# Minibinder substitutions at a loop-rich site on QdtA

A phenylalanine in a loop near the C-terminus marks the site studied on the target, a Legionella sugar 3,4-ketoisomerase QdtA cupin domain-containing protein. An 86-residue minibinder faced it with helices 2 and 3. All structures and binding outcomes here were computed, not measured.

Target sequence: MKDELVEIREFKSIGDDERGVTQEFSIGKNQSEFLCITRKKDTISGNNYHLGIENSLSPKRFVLLTGCIELVYRQVDSHQKHSKVLKAPCIIAIKPKVIHAVKAITDILLLECNSLADIQKDNFKVLV

Starting binder: GLEPIIAILKKLAAALKQKGRDLKKLKKEVQKLQAQVNKAMENNEEEDEEYEEELQAIQQQLVELLEEVMEQLEEEERQGGRRQHQ

Structure prediction before any mutation:
């Protein structure tokens, strides 16, 4: 069932043979700059939200490439917390004004689909 | 308990309405107050639900204030003609 605060999309498998797997995915918008992020198992990252001033942050998008996370999130105007356990690979889109944190269940590899400059000017720390 | 934080919030909201205000400085000041609220929430280990609800209400007001600051920053950039020139 589709969550109005967060959208999760899957990769599309297009090949699977003795060499490995090929999958296709789309982040829905043009993006030329990314942050490539690793996190060790049992670490927590985030506790932030964005206003979505730049297109790359409306919504904010992550691509989970390896591993497993627990995404914890809430709207800034709500005390109700939500949680999803997500396994790679997937695309995670988070609406503006949704506070979110990522708990690494395993070692993980993520792409954050925005430039560093965009996130530096539109990143606000708030506990989930 | 939270009167000092509320006083700062009101002062920053009033400052945003003044002519000649420094929006980048206001952004930083609002972010500093967000950090104070974050610390207060961390120190309130589920002990007082009323206190936590007050902190969340203040947090929401800070988000709205920051949104207004950022909207005005964006408008100043647009009126400076940077994005309208090519």
């Amino acid at each position: 069932m589709k969550d109005e605060l967060v959208e999760i999309r899957e990769f599309k498998s297009i090949g699977d043979d003795e060499r490995g797997v090929t999958q296709e995915f789309s982040i829905g918008k043009n993006q030329s700059e990314f942050l490539c992020i690793t996190r060790k198992k049992d670490t927590i990252s985030g506790n932030n939200y964005h206003l979505g001033i730049e297109n790359s942050l409306s919504p904010k998008r992550f691509v989970l490439l390896t591993g497993c996370i627990e995404l914890v999130y809430r709207q800034v105007d709500s005390h109700q917390k939500h949680s999803k356990v997500l396994k790679a690979p997937c695309i995670i889109a988070i609406k503006p004004k949704v506070i979110h944190a990522v708990k690494a269940i395993t070692d993980i590899l993520l792409l954050e689909c925005n430039s560093l400059a965009d996130i530096q000017k539109d990143n606000f720390k708030v506990l989930v | 308990g939270l009167e000092p934080i509320i006083a700062i919030l009101k002062k920053l909201a009033a400052a945003l309405k003044q002519k000649g205000r420094d929006l980048k400085k206001l952004k930083k000041e609002v972010q500093k107050l967000q950090a104070q609220v974050n610390k207060a929430m961390e120190n309130n280990e589920e002990e007082d639900e009323e206190y936590e609800e007050e902190l969340q209400a203040i947090q929401q007001q800070l988000v709205e204030l920051l949104e207004e600051v950022m909207e005005q920053l964006e408008e100043e950039e647009r009126q400076g003609g940077r994005r309208q020139h090519q």

Each step made substitutions in the running best, initially the starting binder.

## Step 1: N38→W and V63→F

Binder N38 hydrogen-bonded to the backbone of target K125, and binder V63 packed against target Y49 and V76. Predicted binding moved downward. The variant could not be placed reliably, perhaps because one or both aromatic rings crowded the interface.

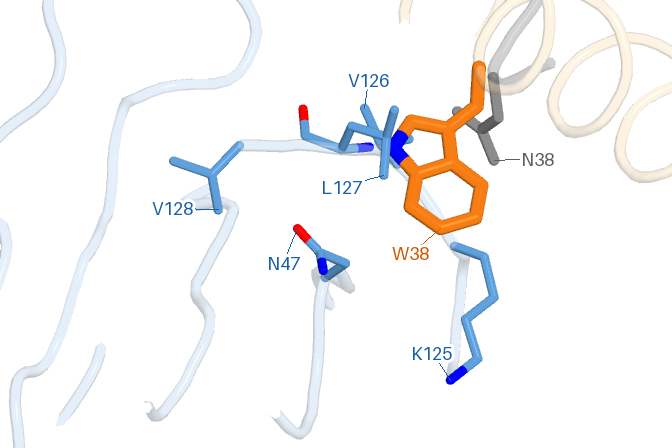
N38→W overlaid on the earlier pose near target K125 and L127, with the old side chain gray, the new one orange and target residues blue. Each close-up shows one of several predicted models, with close polar atoms joined by dashes; the description keeps to bonds found in a majority of the models.

## Step 2: Q59→H

Binder Q59 hydrogen-bonded to target R74 and rested against target V126. Set against the running best, the variant was predicted to bind less well. Its position was uncertain, and a shorter, stiffer histidine may not reproduce glutamine's reach.

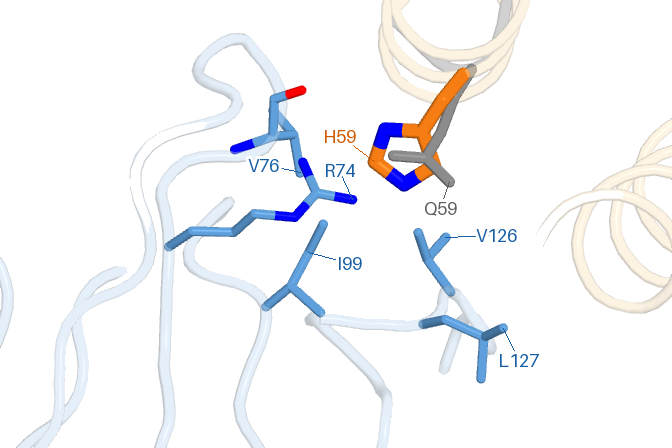
Q59→H overlaid on the earlier pose near target R74 and V126.

## Step 3: Q60→K and E67→V

Binder Q60 touched target V76 and D77, hydrogen-bonding to the latter's backbone. Binder E67 lay against target L51 and formed a salt bridge with target K97. Modelled binding was weaker, with no dependable pose. Valine cannot form that salt bridge, although lysine may also have contributed.

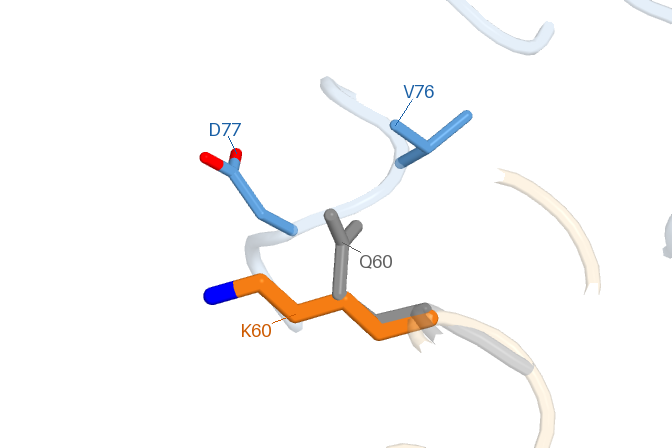
Q60→K overlaid on the earlier pose near target V76 and D77.

## Step 4: E42→L and L66→F

Binder E42 contacted target L127, and binder L66 contacted target F124. The variant's predicted binding trailed that of the running best. No clear arrangement emerged, so pairing hydrophobic side chains with hydrophobic partners was apparently not enough.

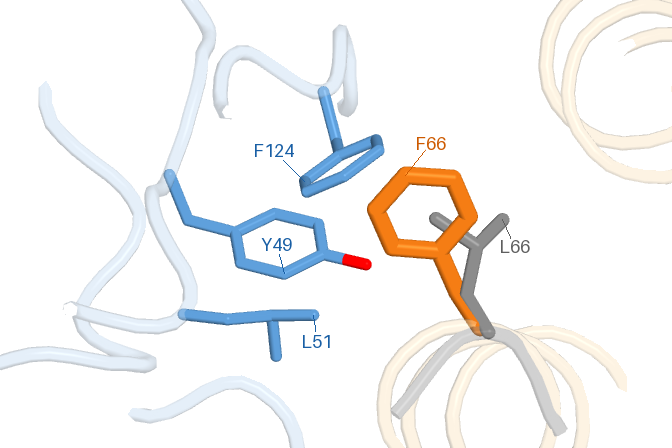
L66→F overlaid on the earlier pose near target L51 and F124.

## Step 5: Q60→Y and E67→Q

These substitutions again replaced the binder's links to the target D77 backbone and target K97. According to the model, they decreased binding and left the pose unresolved. Glutamine keeps glutamate's shape without its charge, so the charge may matter, but tyrosine's bulk could equally be responsible.

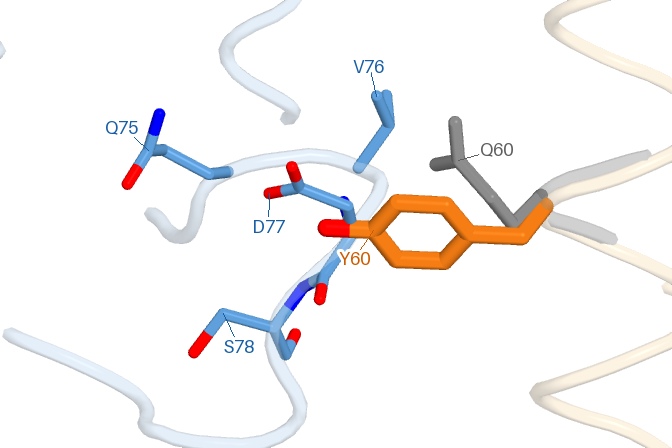
Q60→Y overlaid on the earlier pose near target V76 and D77.

## Step 6: N38→A

This substitution alone removed the binder amide that bonded to the target K125 backbone. The variant outperformed the running best in predicted binding and replaced it.

A38 only grazed target K125 and L127, but binder Q31 and Q59 gained hydrogen bonds to the backbones of target N123 and L127, respectively. Binder Q34 lost its bond to target Y49, and binder Q56 and Q60 lost their packing with target H79 and V76. A small, helix-favoring residue may have let the binder settle against the target's C-terminal loop.

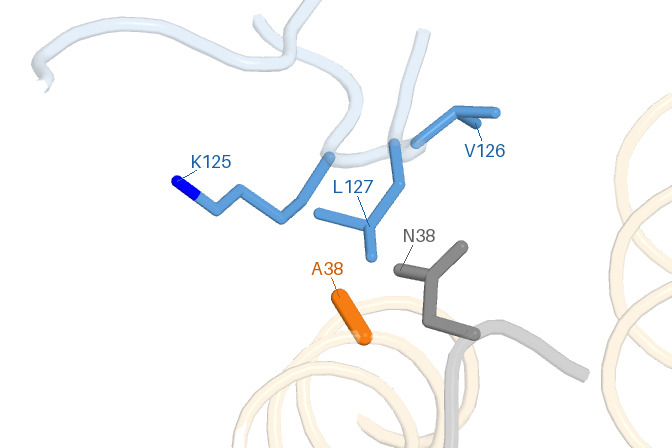
N38→A near target K125, V126 and L127.

## Step 7: Q31→R and Q34→H

Binder Q31 bonded to the target N123 backbone and lay against target F124, while binder Q34 merely brushed target Y49 and F124 through V126. Predicted binding moved upward, and both substitutions were carried forward.

R31 kept glutamine's contacts, and H34 both hydrogen-bonded to and packed against target Y49. The pose shifted, bringing binder E52 and Q56 against target H79 and binder V63 against target K97. Binder K27 lost target F124, and binder Q59 lost its V126 packing and L127 bond. Histidine's polar ring plausibly suited the tyrosine, though neither substitution was tested alone.

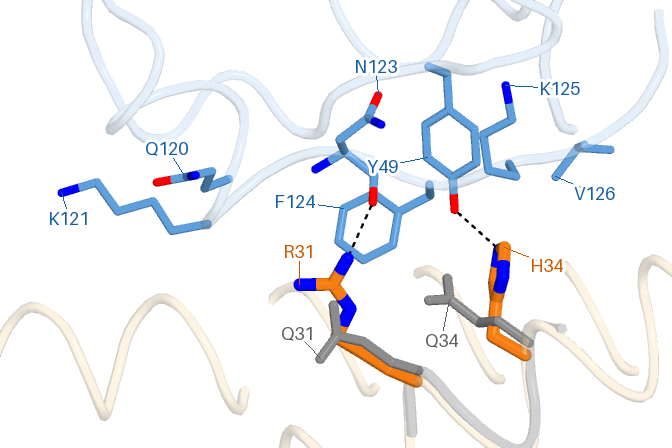
Q34→H and Q31→R near target Y49, N123 and F124, with the old binder laid onto the new pose.

## Step 8: R31→K and L66→F

Binder R31 and L66 both touched target F124, and R31 also bonded to the target N123 backbone. Compared with the running best, predicted binding was far inferior, and no trustworthy pose was found. Lysine lacks arginine's flat, multiply hydrogen-bonding tip, and phenylalanine may have been too large beside F124.

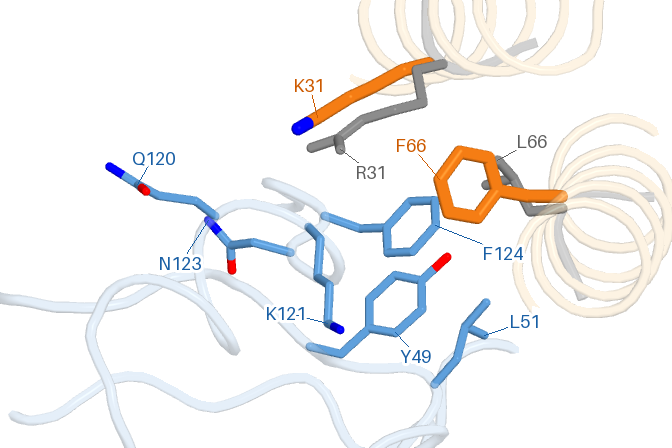
R31→K and L66→F near target N123 and F124.

## Step 9: E74→K and R83→H

Binder E74 sat close to the like-charged target E54, while binder R83, in a loop, had no lasting target contact. Modelled binding was stronger, and this variant became the running best.

Binder K74 hydrogen-bonded to the backbone of target I53 and packed against that residue, as binder E71 now also did. H83 made no stable contact. Relief of repulsion and the new bond were the likely causes, although E74→K was not isolated.

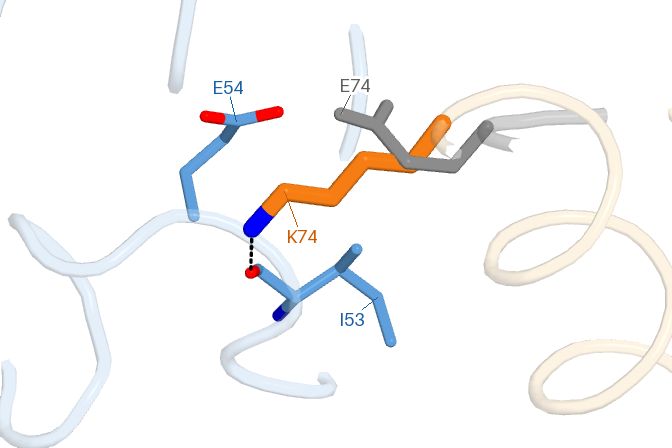
E74→K near target I53 and E54.

## Step 10: L66→D and K74→R

Binder L66 rested on target F124, and binder K74 engaged target I53. Predicted binding fell far behind that of the running best, with no settled pose. Arginine preserved the positive charge, so placing aspartate against an aromatic ring seemed the likelier cause.

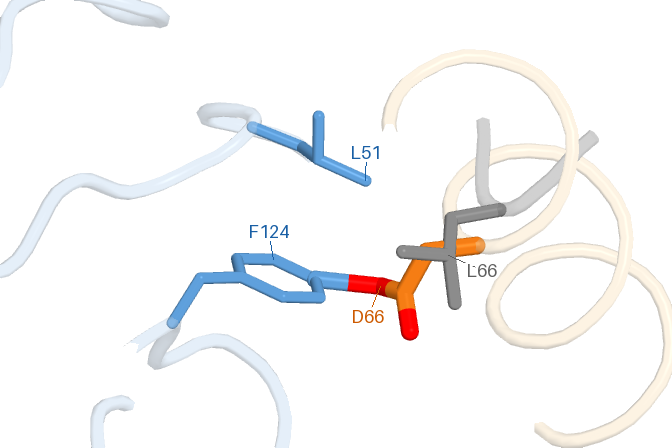
L66→D near target L51 and F124.

## Step 11: Q59→N and Q84→H

Binder Q59 by now only skimmed target V76 and V126, and binder Q84 had no persistent contact. The model indicated a large decrease in binding. N59 gained a hydrogen bond to the target K125 backbone, H84 remained unengaged, and binder V63 lost target K97. These modest changes did not explain so large a drop.

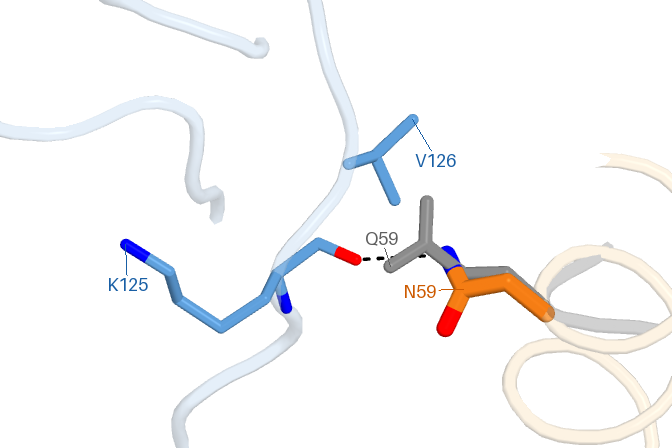
Q59→N near target K125 and V126, with the old binder laid onto the new pose.

## Step 12: L66→G and E67→A

Binder L66 supplied packing against target F124, and binder E67 the salt bridge to target K97. The variant greatly underperformed the running best in predicted binding and could not be positioned with confidence. Neither small residue can supply those interactions, and glycine may also have loosened helix 3.

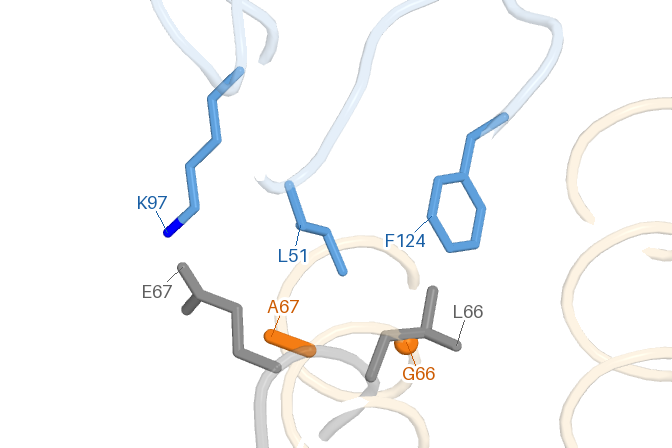
E67→A and L66→G near target L51, K97 and F124.

## Step 13: Q59→N

Binder Q59, in light contact with target V76 and V126, was this time shortened alone. Predicted binding moved sharply downward. N59 only grazed target V76, and this substitution was enough to account for step 11. The contacts offered little explanation, though asparagine's shorter reach or lower helix propensity might.

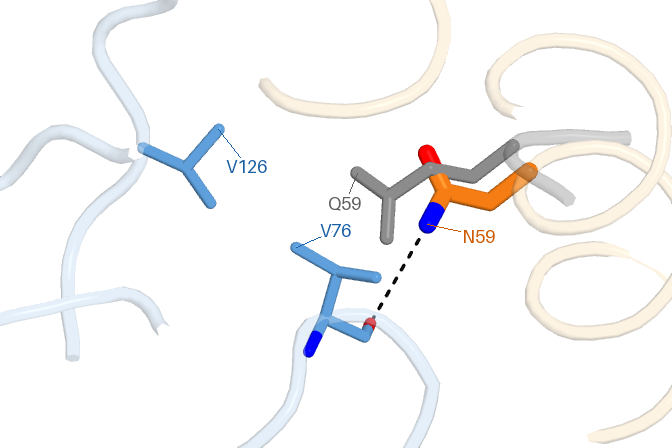
Q59→N near target V76 and V126.

## Step 14: H34→A and K74→A

Binder H34 bonded to target Y49 and packed against Y49 and F124, while binder K74 held target I53. Against the running best, computed binding proved much poorer, and the pose was undetermined. Removing hydrogen-bonding side chains from both helices probably cost anchorage, in unknown shares.

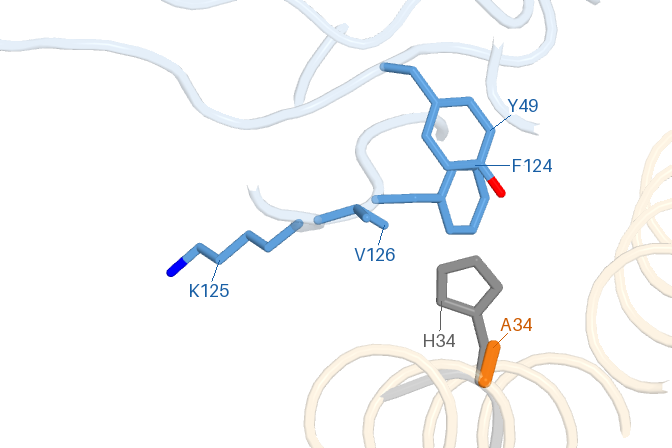
H34→A overlaid on the earlier pose near target Y49 and F124.

## Step 15: L66→K and M70→F

Binder L66 touched target F124, and binder M70 lay among target L51, I53, D122 and F124. Modelled binding was much weaker, without a credible pose. This largely hydrophobic patch may have tolerated a charge poorly, or a rigid ring in place of flexible methionine.

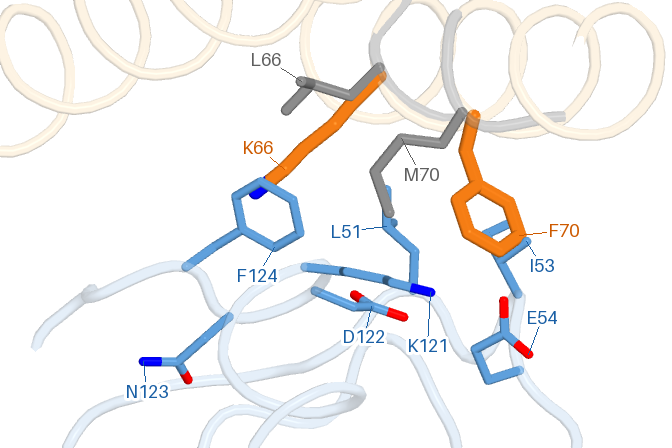
M70→F and L66→K overlaid on the earlier pose near target L51, I53 and F124.

## Step 16: H34→Y and E42→M

Binder H34 engaged target Y49 and F124, and binder E42 lay against target L127. Predicted binding trailed the running best by a wide margin, and placement was unreliable. Tyrosine may have outgrown histidine's space, but an effect of methionine could not be excluded.

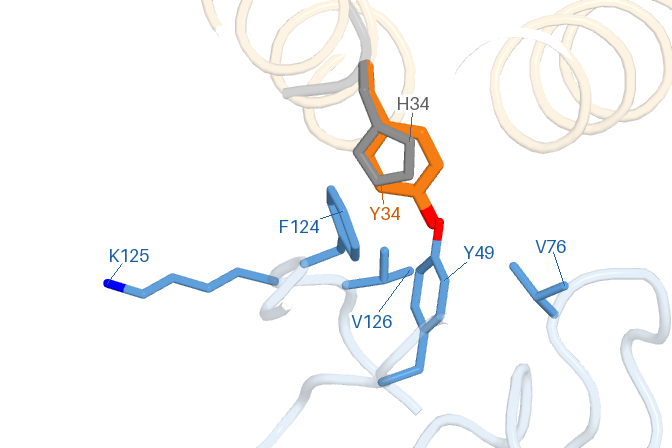
H34→Y overlaid on the earlier pose near target Y49 and F124.

## The final design and what the target favors

The step 9 design was the best overall, carrying Q31→R, Q34→H, N38→A, E74→K and R83→H. Its interface was confidently modelled, and its predicted binding far exceeded the starting binder's.

Final binder: GLEPIIAILKKLAAALKQKGRDLKKLKKEVRKLHAQVAKAMENNEEEDEEYEEELQAIQQQLVELLEEVMEQLKEEERQGGRHQHQ

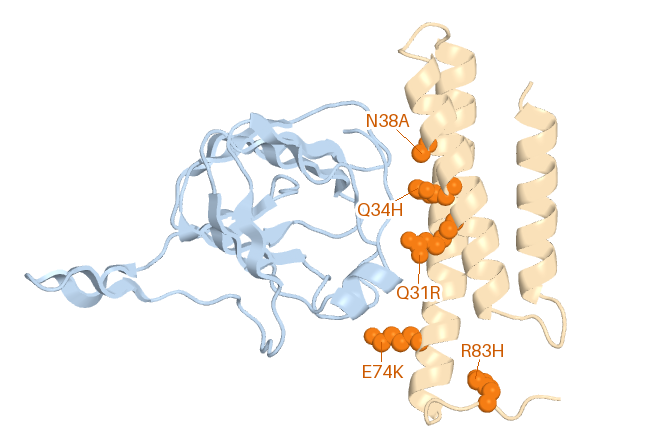
The final complex, with the target pale blue, the binder pale orange and side chains differing from the start as orange spheres.

The predictions favored surrounding target F124 with binder R31, H34, L66 and M70: long or ring-shaped polar side chains on helix 2, and nonaromatic hydrophobic ones on helix 3. Around this core, binder H34 bonded to target Y49, and acidic binder E67 paired with target K97. Binder K27, R31, Q56 and K74 bonded to the backbones of target K121, N123, V76 and I53, respectively.

Single substitutions supported a small alanine at binder position 38 and glutamine at 59, despite their sparse contacts. Paired substitutions suggested, less firmly, keeping lysine at 74, leucine at 66 and glutamate at 42 and 67. The predictions argued against an acid near target E54, charge or glycine at binder position 66, and new phenylalanine, tyrosine or tryptophan residues in the interface, although those rings were never tested alone.